# Design review: a nanobody against a Sporosarcina YpoC family protein

The target is a YpoC family protein from Sporosarcina, possibly a single domain of it.

Target sequence: MMSFHPSRENLESFQNDWIVLKGKLAIAFSEENQKKSDLMREAIGLYHSFISTFTRDVATSDDEGMDIRPLNAKERLRFIEEKMSGRFAFIQLDALFSEAMKKAASQLARIHR

The site is a largely helical surface together with the target's N-terminal segment. The binder is a 120-residue nanobody, numbered sequentially rather than by an antibody scheme.

Starting binder: QVQLQESGGGLVQPGGSLRLSCTASESLSYVISRGWYRQISGKERELVARIGPMSSGADYSDSVKGRFTITRDNTKNTVYLQMNSLKRGDTAVYYCNAEVYRKLQTVNIWGQGTQVTVSS

The predicted pose of the binder on its target:
């Protein structure tokens, strides 16, 4: 199976997508919009797309593996899915994105020196 | 339950172009990616192009960069692969794919495949 190469262009693209989607979510939660849960599902999908682009197994990559997954992400995602109509789930998802983006930026800097 | 319907395959001369389409039977939830894979005869299925749930995050295999473009139209639940400057080595069955997140796992949904043949 082929892996995509992580890049600064891809990181910036995901950052921009998250900025747009986060804005829509903030409005949806503020207005108690019926689309909150649909937007959260879209955001969870975006999160996993980002993780899969920037997390590379040692077995499928050269000498430089990359893992941007936040600590305890699996348990935190479980909470988010269970409570996605609540504002705290949105806050937790934003935290996951923020942590993963910091890791991606750091690991890209290590690879590109 | 969700089905992906491909169209646009066919026979084309080297240097020619084709546009593949892939329409989901209903709006997808928890989309991680939409994409195109291909299976060249005698080889394993390989990734060609992948795009995230929004327009950013498109990636391509090295063999198709600069020649193929993946795009999507969420209003039609459709993903497109524009294939330009086709080569005989691009001959394959092309499968569209959707990756969705479900119960903390990735689930892949596949189309039935469409043949692309590049021949003079």
């Amino acid at each position: 199976m082929m892996s995509f190469h992580p890049s600064r262009e891809n990181l910036e693209s995901f950052q921009n997508d998250w900025i747009v989607l986060k804005g829509k979510l903030a409005i949806a939660f503020s207005e108690e919009n019926q689309k909150k849960s649909d937007l959260m599902r879209e955001a969870i999908g975006l999160y996993h797309s980002f993780i899969s682009t920037f997390t590379r197994d040692v077995a499928t990559s050269d000498d430089e593996g990359m893992d941007i997954r936040p600590l305890n992400a699996k348990e935190r995602l479980r909470f988010i899915e269970e409570k996605m109509s609540g504002r705290f789930a949105f806050i937790q998802l934003d935290a996951l994105f923020s942590e993963a983006m910091k890791k991606a930026a750091s690991q890209l800097a290590r690879i590109h020196r | 339950q969700v089905q992906l319907q491909e169209s646009g395959g066919g026979l084309v001369q080297p240097g020619g172009s084709l546009r593949l389409s892939c329409t989901a039977s209903e709006s997808l939830s928890y989309v991680i990616s939409r994409g195109w894979y291909r299976q060249i005869s005698g080889k394993e299925r390989e990734l060609v192009a992948r795009i995230g749930p929004m327009s950013s995050g498109a990636d391509y295999s090295d063999s198709v960069k600069g020649r193929f473009t993946i795009t999507r139209d969420n209003t039609k639940n459709t993903v497109y692969l524009q294939m330009n400057s086709l080569k005989r080595g691009d001959t394959a069955v092309y499968y569209c794919n959707a990756e969705v997140y479900r119960k903390l796992q990735t689930v892949n949904i596949w189309g039935q495949g469409t043949q692309v043949t590049v021949s003079s």

All structures here are modelled, and every effect comes from comparing computed interfaces, with nothing measured. Each design edits the reference, meaning the best design so far, and is compared with it.

## CDR1 and CDR3 along the helices

The first edit is p.Ile32Phe. The binder's Ile32 rests on target His48 and Ser49, with a backbone hydrogen bond to Ser49. This design is predicted to underperform the reference by a wide margin. No reliable binding arrangement emerges, perhaps because a rigid ring cannot fit where the backbone approaches so closely.

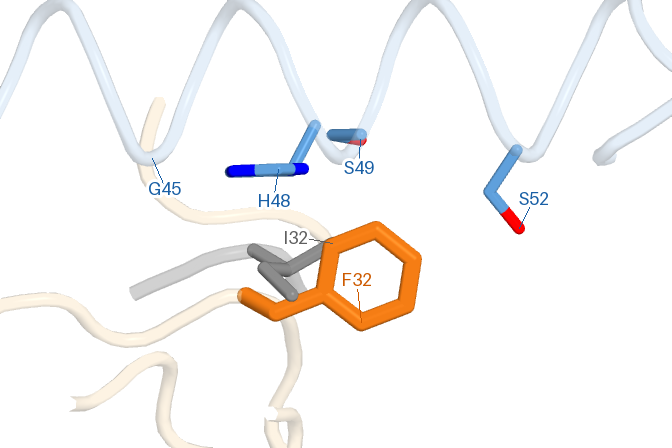
The p.Ile32Phe edit near target His48 and Ser49, with the old side chain gray, the new one orange and target residues blue. Dashes in these pictures mark polar contacts in a single prediction; the description keeps to bonds found in a majority of the models.

In CDR3, p.Leu104Gly removes a side chain lying against target Lys74. For predicted binding, the edit is beneficial, and it enters the reference. Gly104 makes no lasting contact, while binder Arg50 and Ser56 lose their packing on target Phe4 and Ser13. The contacts do not explain the gain.

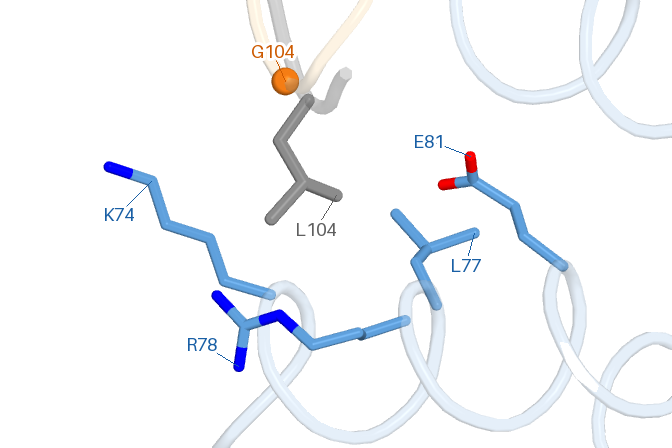
The p.Leu104Gly edit near target Lys74, Leu77, Arg78 and Glu81.

The next design combines p.Tyr30His, p.Ile32Thr and p.Met54Asn. Binder Tyr30 covers target Arg41, Ile44 and Met84, Ile32 meets His48 and Ser49, and Met54 spans Asp17, Val20 and Leu21. The set seems highly unfavorable to predicted binding. The model cannot place this binder with confidence. Making all three positions more polar probably costs hydrophobic packing, though no single edit can be blamed.

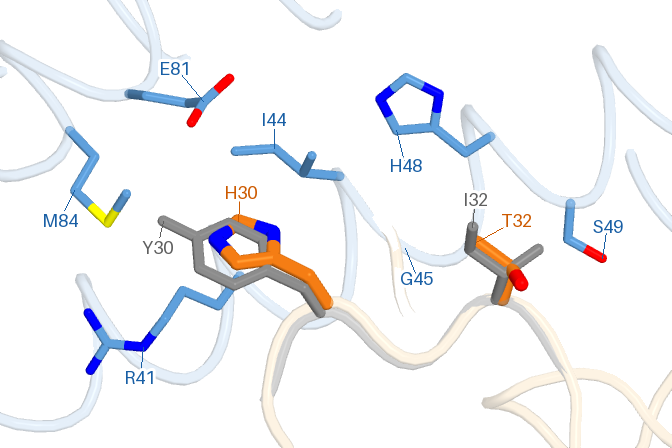
The p.Tyr30His and p.Ile32Thr edits, laid onto the earlier pose, near target Arg41, Ile44, His48 and Ser49.

With p.Tyr30Trp, a larger ring replaces the one against target Arg41, Ile44 and Met84. The variant's predicted affinity comes out behind the reference. Trp30 keeps those partners and adds Glu81, so extra contact alone is not enough; tyrosine's shape may simply fit better.

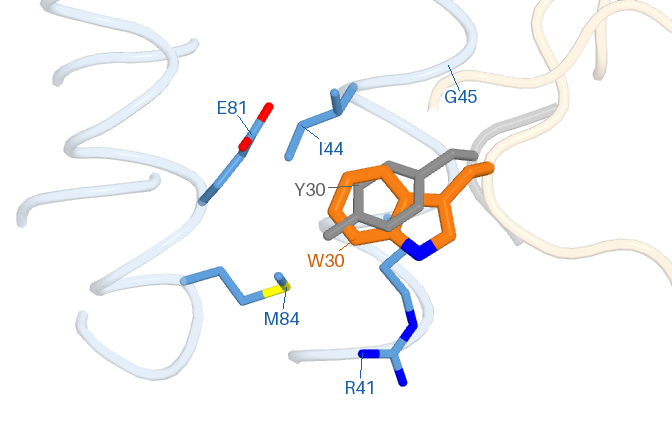
The p.Tyr30Trp edit near target Arg41, Ile44, Glu81 and Met84.

## CDR2 and its neighbors by the target's N-terminus

The edit p.Gly57Ile adds a side chain where the binder has no stable contact. Put simply, it is predicted to make the binder stick much more tightly, and it is carried forward. Ile57 nestles against target Phe4, Ser13 and Phe14, and the pose shifts. Binder Ser33 now reaches Phe4, while Arg50 meets Ser3 and hydrogen-bonds to the Met2 backbone. A branched hydrocarbon plausibly fills space between the target's phenylalanines.

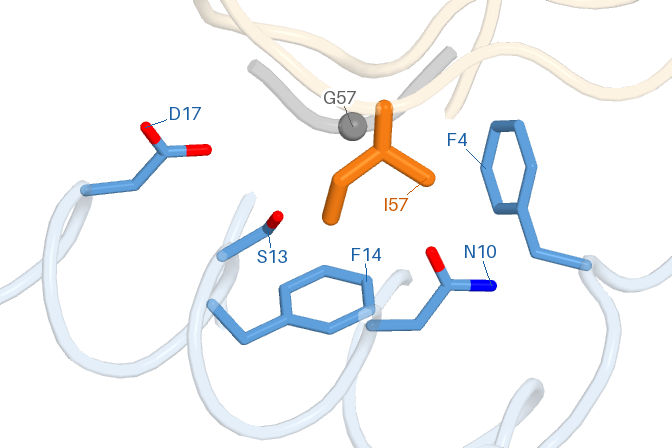
The p.Gly57Ile edit near target Phe4, Ser13 and Phe14.

Next come p.Val31Leu, p.Ile32Val and p.Ala58Thr together. Binder Val31 grazes target Gly45 and Leu46, Ile32 sits on His48 and Ser49, and Ala58 brushes Phe4. The set is predicted to outperform the reference, and all three edits are kept. Each new residue retains its predecessor's contacts, including the backbone hydrogen bond to Ser49, so the source of the gain is unclear.

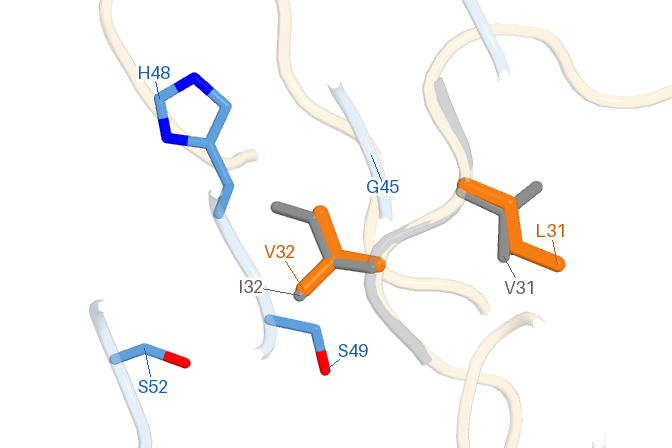
The p.Ile32Val and p.Val31Leu edits near target Gly45, His48 and Ser49.

The edit p.Ile57Ser puts a small polar residue in place of the isoleucine touching target Phe4, Ser13 and Phe14. For predicted binding, it is severely detrimental. Ser57 holds only Phe14, and binder Ser33 and Arg50 lose their packing on Phe4 and Ser3. Nonpolar bulk here appears to support the surrounding contacts too.

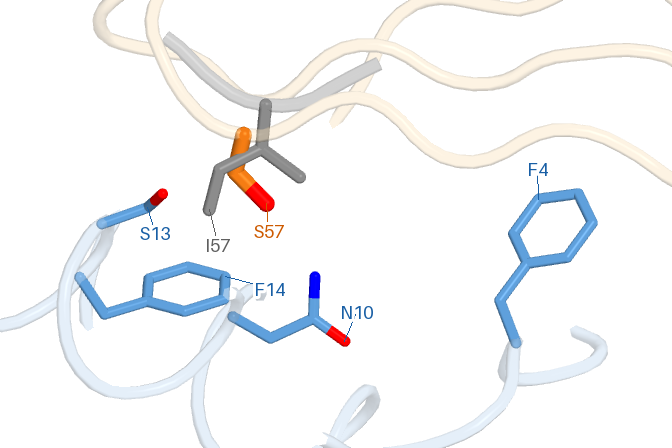
The p.Ile57Ser edit near target Phe4, Ser13 and Phe14.

Another design joins p.Tyr30Asn, p.Arg50Ser and p.Glu99Asp. Binder Tyr30 now lies on target Arg41 and Ile44, Arg50 lies along Ser3 and Phe4 with a hydrogen bond to the Ser3 backbone, and Glu99 has no regular partner. The combination appears strongly unfavorable to modelled binding. Asn30 loses Ile44, and Ser50 touches Met2 and Phe4 without the hydrogen bond. Asp99 reaches Met1 and binder Ser33 reaches Met2, but these additions apparently cannot compensate.

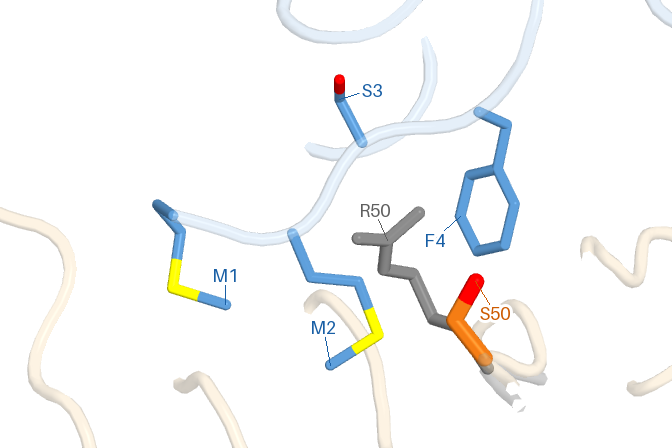
The p.Arg50Ser edit near target Met1, Met2, Ser3 and Phe4.

With p.Ile51Pro, the change falls on a binder residue that only skims target Phe4. Predicted affinity comes out far behind the reference. Pro51 loses that contact, binder Ser33 and Arg50 slip off Phe4, and Met54 leaves Val20, although Ser55 gains hydrogen bonds to Ser13 and Asp17. Proline, with its restricted backbone and no amide hydrogen, probably distorts the start of CDR2.

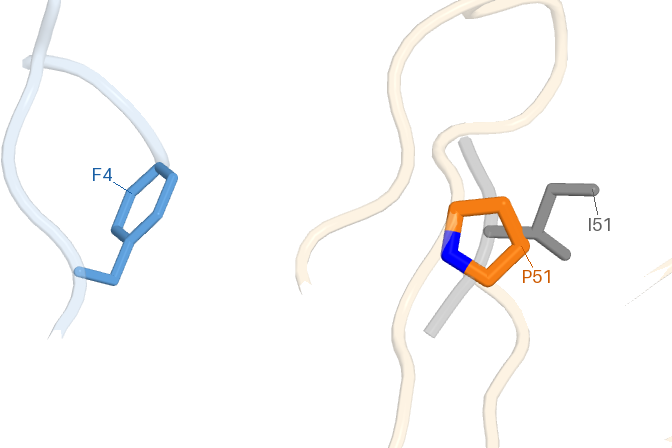
The p.Ile51Pro edit beside target Phe4.

## Between Arg41 and Phe4 on the target

On its own, p.Tyr30Asn replaces the binder ring resting on target Arg41 and Ile44. The binder is expected to stick far less tightly. Asn30 retains only Arg41, suggesting that a short amide cannot replace an aromatic surface against Ile44. This edit could by itself account for the earlier combined result.

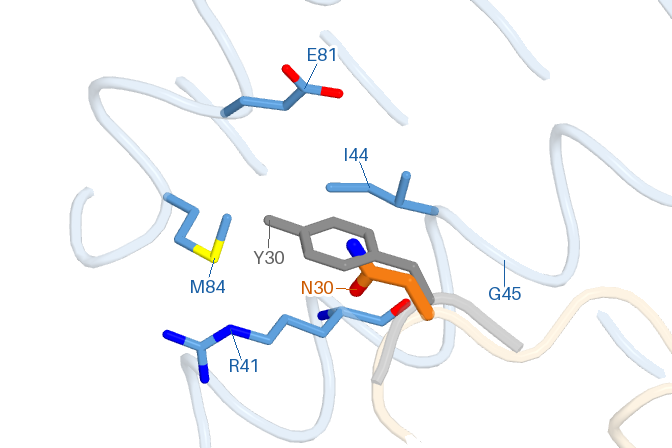
The p.Tyr30Asn edit near target Arg41 and Ile44.

The edit p.Leu31Tyr enlarges a binder residue in marginal contact with target Gly45 and Leu46. The design is predicted to fall well short of the reference. Tyr31 just brushes Gly45, a change too small to explain the result. This position may matter mainly for the shape of CDR1.

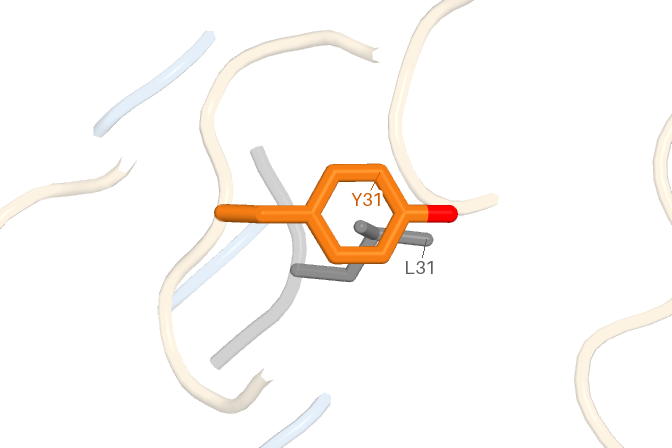
The p.Leu31Tyr edit, with no target residue close enough to be drawn.

In p.Gly52Trp, a large ring replaces a glycine that scarcely reaches target Phe4. For computed binding, this is very detrimental. Trp52 contacts target Phe14 and Ser49 and hydrogen-bonds to Thr53 and the Ser49 backbone. Binder Tyr30, Leu47 and Met54 also gain partners, but Ser33 loses Phe4, and Arg50 loses its packing on Ser3 and Phe4. The ring likely disrupts the fit around the target's N-terminus.

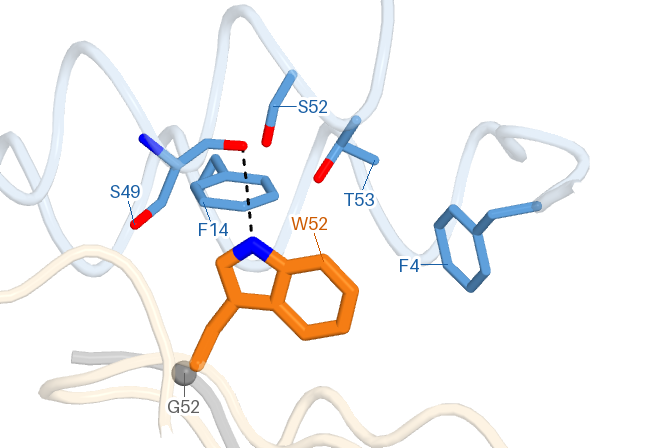
The p.Gly52Trp edit near target Phe4, Phe14, Ser49 and Thr53.

The following design carries p.Tyr30Gly, p.Ile57Ser and p.Thr106Ile. Binder Tyr30 covers target Arg41 and Ile44, Ile57 meets Phe4, Ser13 and Phe14, and Thr106 has no consistent contact. The set seems deeply unfavorable to predicted binding. The pose moves: Gly30 merely grazes Arg41 and Gly45, Ser57 keeps only Phe14, and binder Ser56 loses its hydrogen bond to Asp17. New contacts, including Ile106 on His48, apparently cannot offset the lost packing.

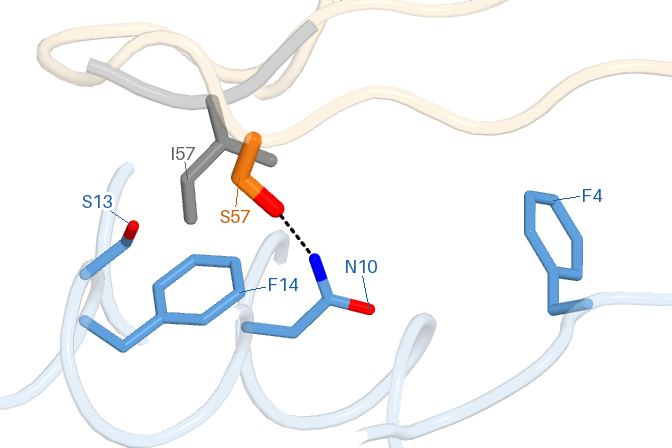
The p.Ile57Ser edit of this combination, near target Phe4, Ser13 and Phe14.

Next, p.Arg50Tyr, p.Ser56Thr and p.Tyr101Phe alter hydrogen-bonding residues of the binder. Arg50 bonds to the target's Ser3 backbone, Ser56 to Asp17, and Tyr101 to Glu81 while lying on Ile44 and His48. Modelled affinity trails the reference by a long way. Thr56 keeps its bond, but Tyr50 lies along Met2, Ser3 and Phe4 without one, and Phe101 retains only His48. Binder Ser33 also leaves Phe4. Any of these losses may contribute.

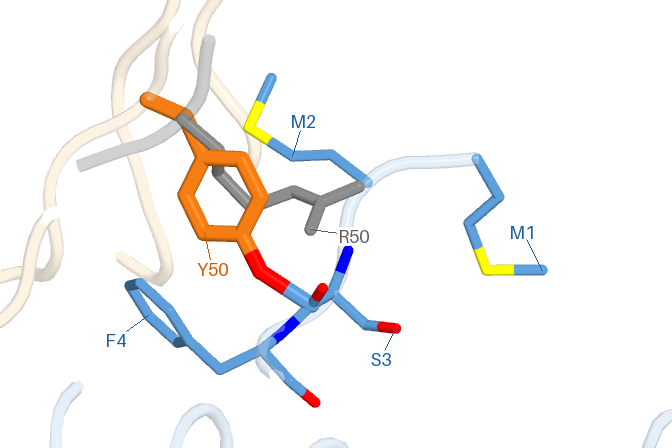
The p.Arg50Tyr edit of this combination, near target Met2, Ser3 and Phe4.

## Nonpolar patches and their polar borders

The edit p.Met54Arg brings a charge to the binder position spanning target Asp17, Val20, Leu21 and Leu46. The binder is predicted to stick about as tightly as before, and the reference keeps methionine. Arg54 still lies on Asp17 and Leu21 and forms a salt bridge with Glu42. That gain may be cancelled by the nearby positive charge of Lys24 and lost packing on Val20 and Leu46.

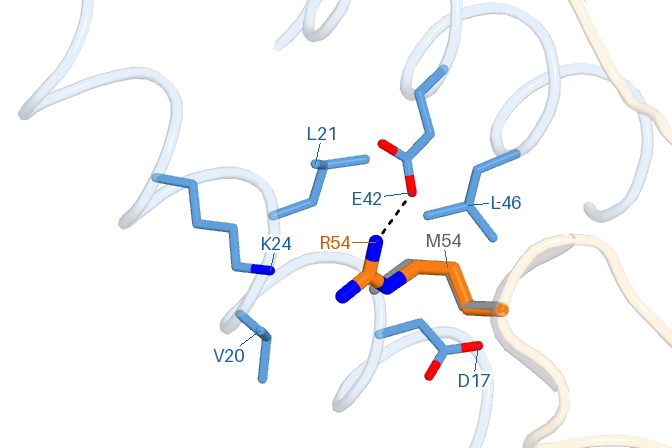
The p.Met54Arg edit near target Asp17, Leu21, Lys24 and Glu42.

In CDR3, p.Tyr101Leu replaces the ring that contacts target Ile44, His48 and Glu81 and hydrogen-bonds to the last. The design is predicted to underperform the reference. Leu101 preserves Ile44 and His48 but loses Glu81, which suggests that tyrosine's reach and hydroxyl both help.

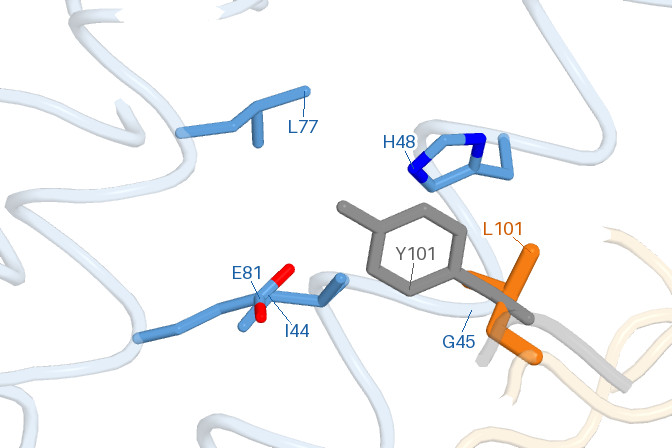
The p.Tyr101Leu edit near target Ile44, His48 and Glu81.

With p.Met54Thr, a short side chain replaces the one stretching across target Asp17, Val20, Leu21 and Leu46. The predicted effect on binding is sharply detrimental. Thr54 contacts only Asp17, despite hydrogen-bonding to it. Since arginine is tolerated, the need is probably for enough length to reach the nonpolar patch.

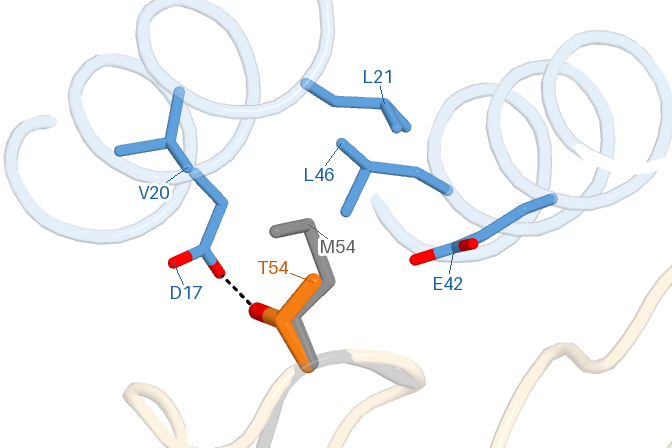
The p.Met54Thr edit near target Asp17, Val20, Leu21 and Leu46.

The edit p.Leu31Gly strips the side chain from a binder residue that lightly touches target Gly45 and Leu46. It looks markedly unfavorable to predicted binding, and no dependable pose is found. With tyrosine also faring poorly, a medium aliphatic side chain may be needed to hold CDR1 in shape.

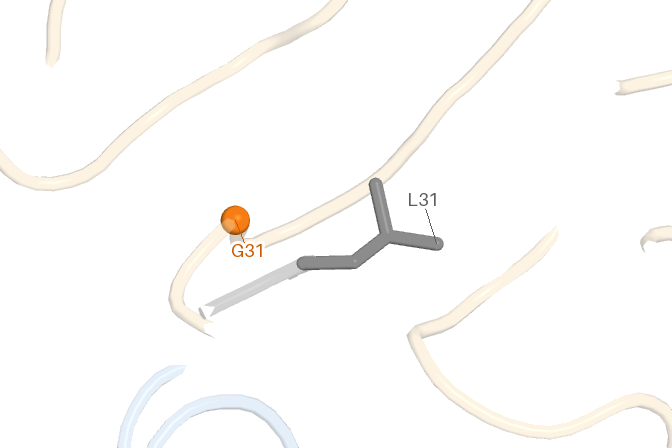
The p.Leu31Gly edit, with no target residue near enough to show.

Alone, p.Arg50Tyr replaces the arginine that lies on target Ser3 and Phe4 and bonds to the Ser3 backbone. Predicted affinity ends up far behind the reference. Tyr50 keeps only Phe4, and binder Ser33 loses Phe4, though Leu47 gains Met2. Arginine's flexible reach and hydrogen-bond donors probably suit this backbone better than a ring does.

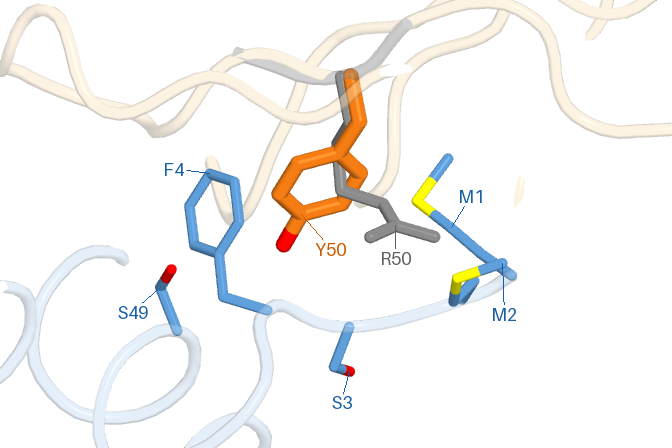
The p.Arg50Tyr edit near target Met2, Ser3 and Phe4.

## What this target wants from a binder

The best design carries p.Val31Leu, p.Ile32Val, p.Gly57Ile, p.Ala58Thr and p.Leu104Gly. It is predicted to bind far better than the starting nanobody, with a confidently modelled interface.

Final binder: QVQLQESGGGLVQPGGSLRLSCTASESLSYLVSRGWYRQISGKERELVARIGPMSSITDYSDSVKGRFTITRDNTKNTVYLQMNSLKRGDTAVYYCNAEVYRKGQTVNIWGQGTQVTVSS

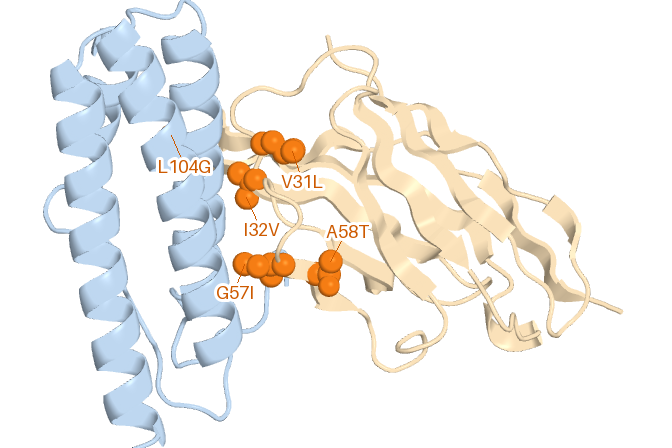
The final complex, with the target pale blue, the binder pale orange and side chains that differ from the start as orange spheres.

Around target Phe4 and Phe14, the predictions favor a branched hydrophobic residue at binder position 57, with Arg50 bonding to the Ser3 backbone. Position 54 needs a long side chain reaching Leu21, such as methionine or arginine. Along the helices, they favor Tyr30 against Arg41 and Ile44, a compact aliphatic residue at 32 against His48 and Ser49, and Tyr101 bonding to Glu81. Binder Pro53, Ser56, Ser33 and Asp59 complete the interface but are not tested individually.

Away from the main contacts, the predictions favor a medium aliphatic residue at 31 and glycine over leucine at 104. They argue against rings at 31, 32, 50 and 52, proline at 51, glycine at 31, and short polar residues at 30, 54 and 57. New contacts elsewhere do not appear to repay lost packing around the target's Phe4.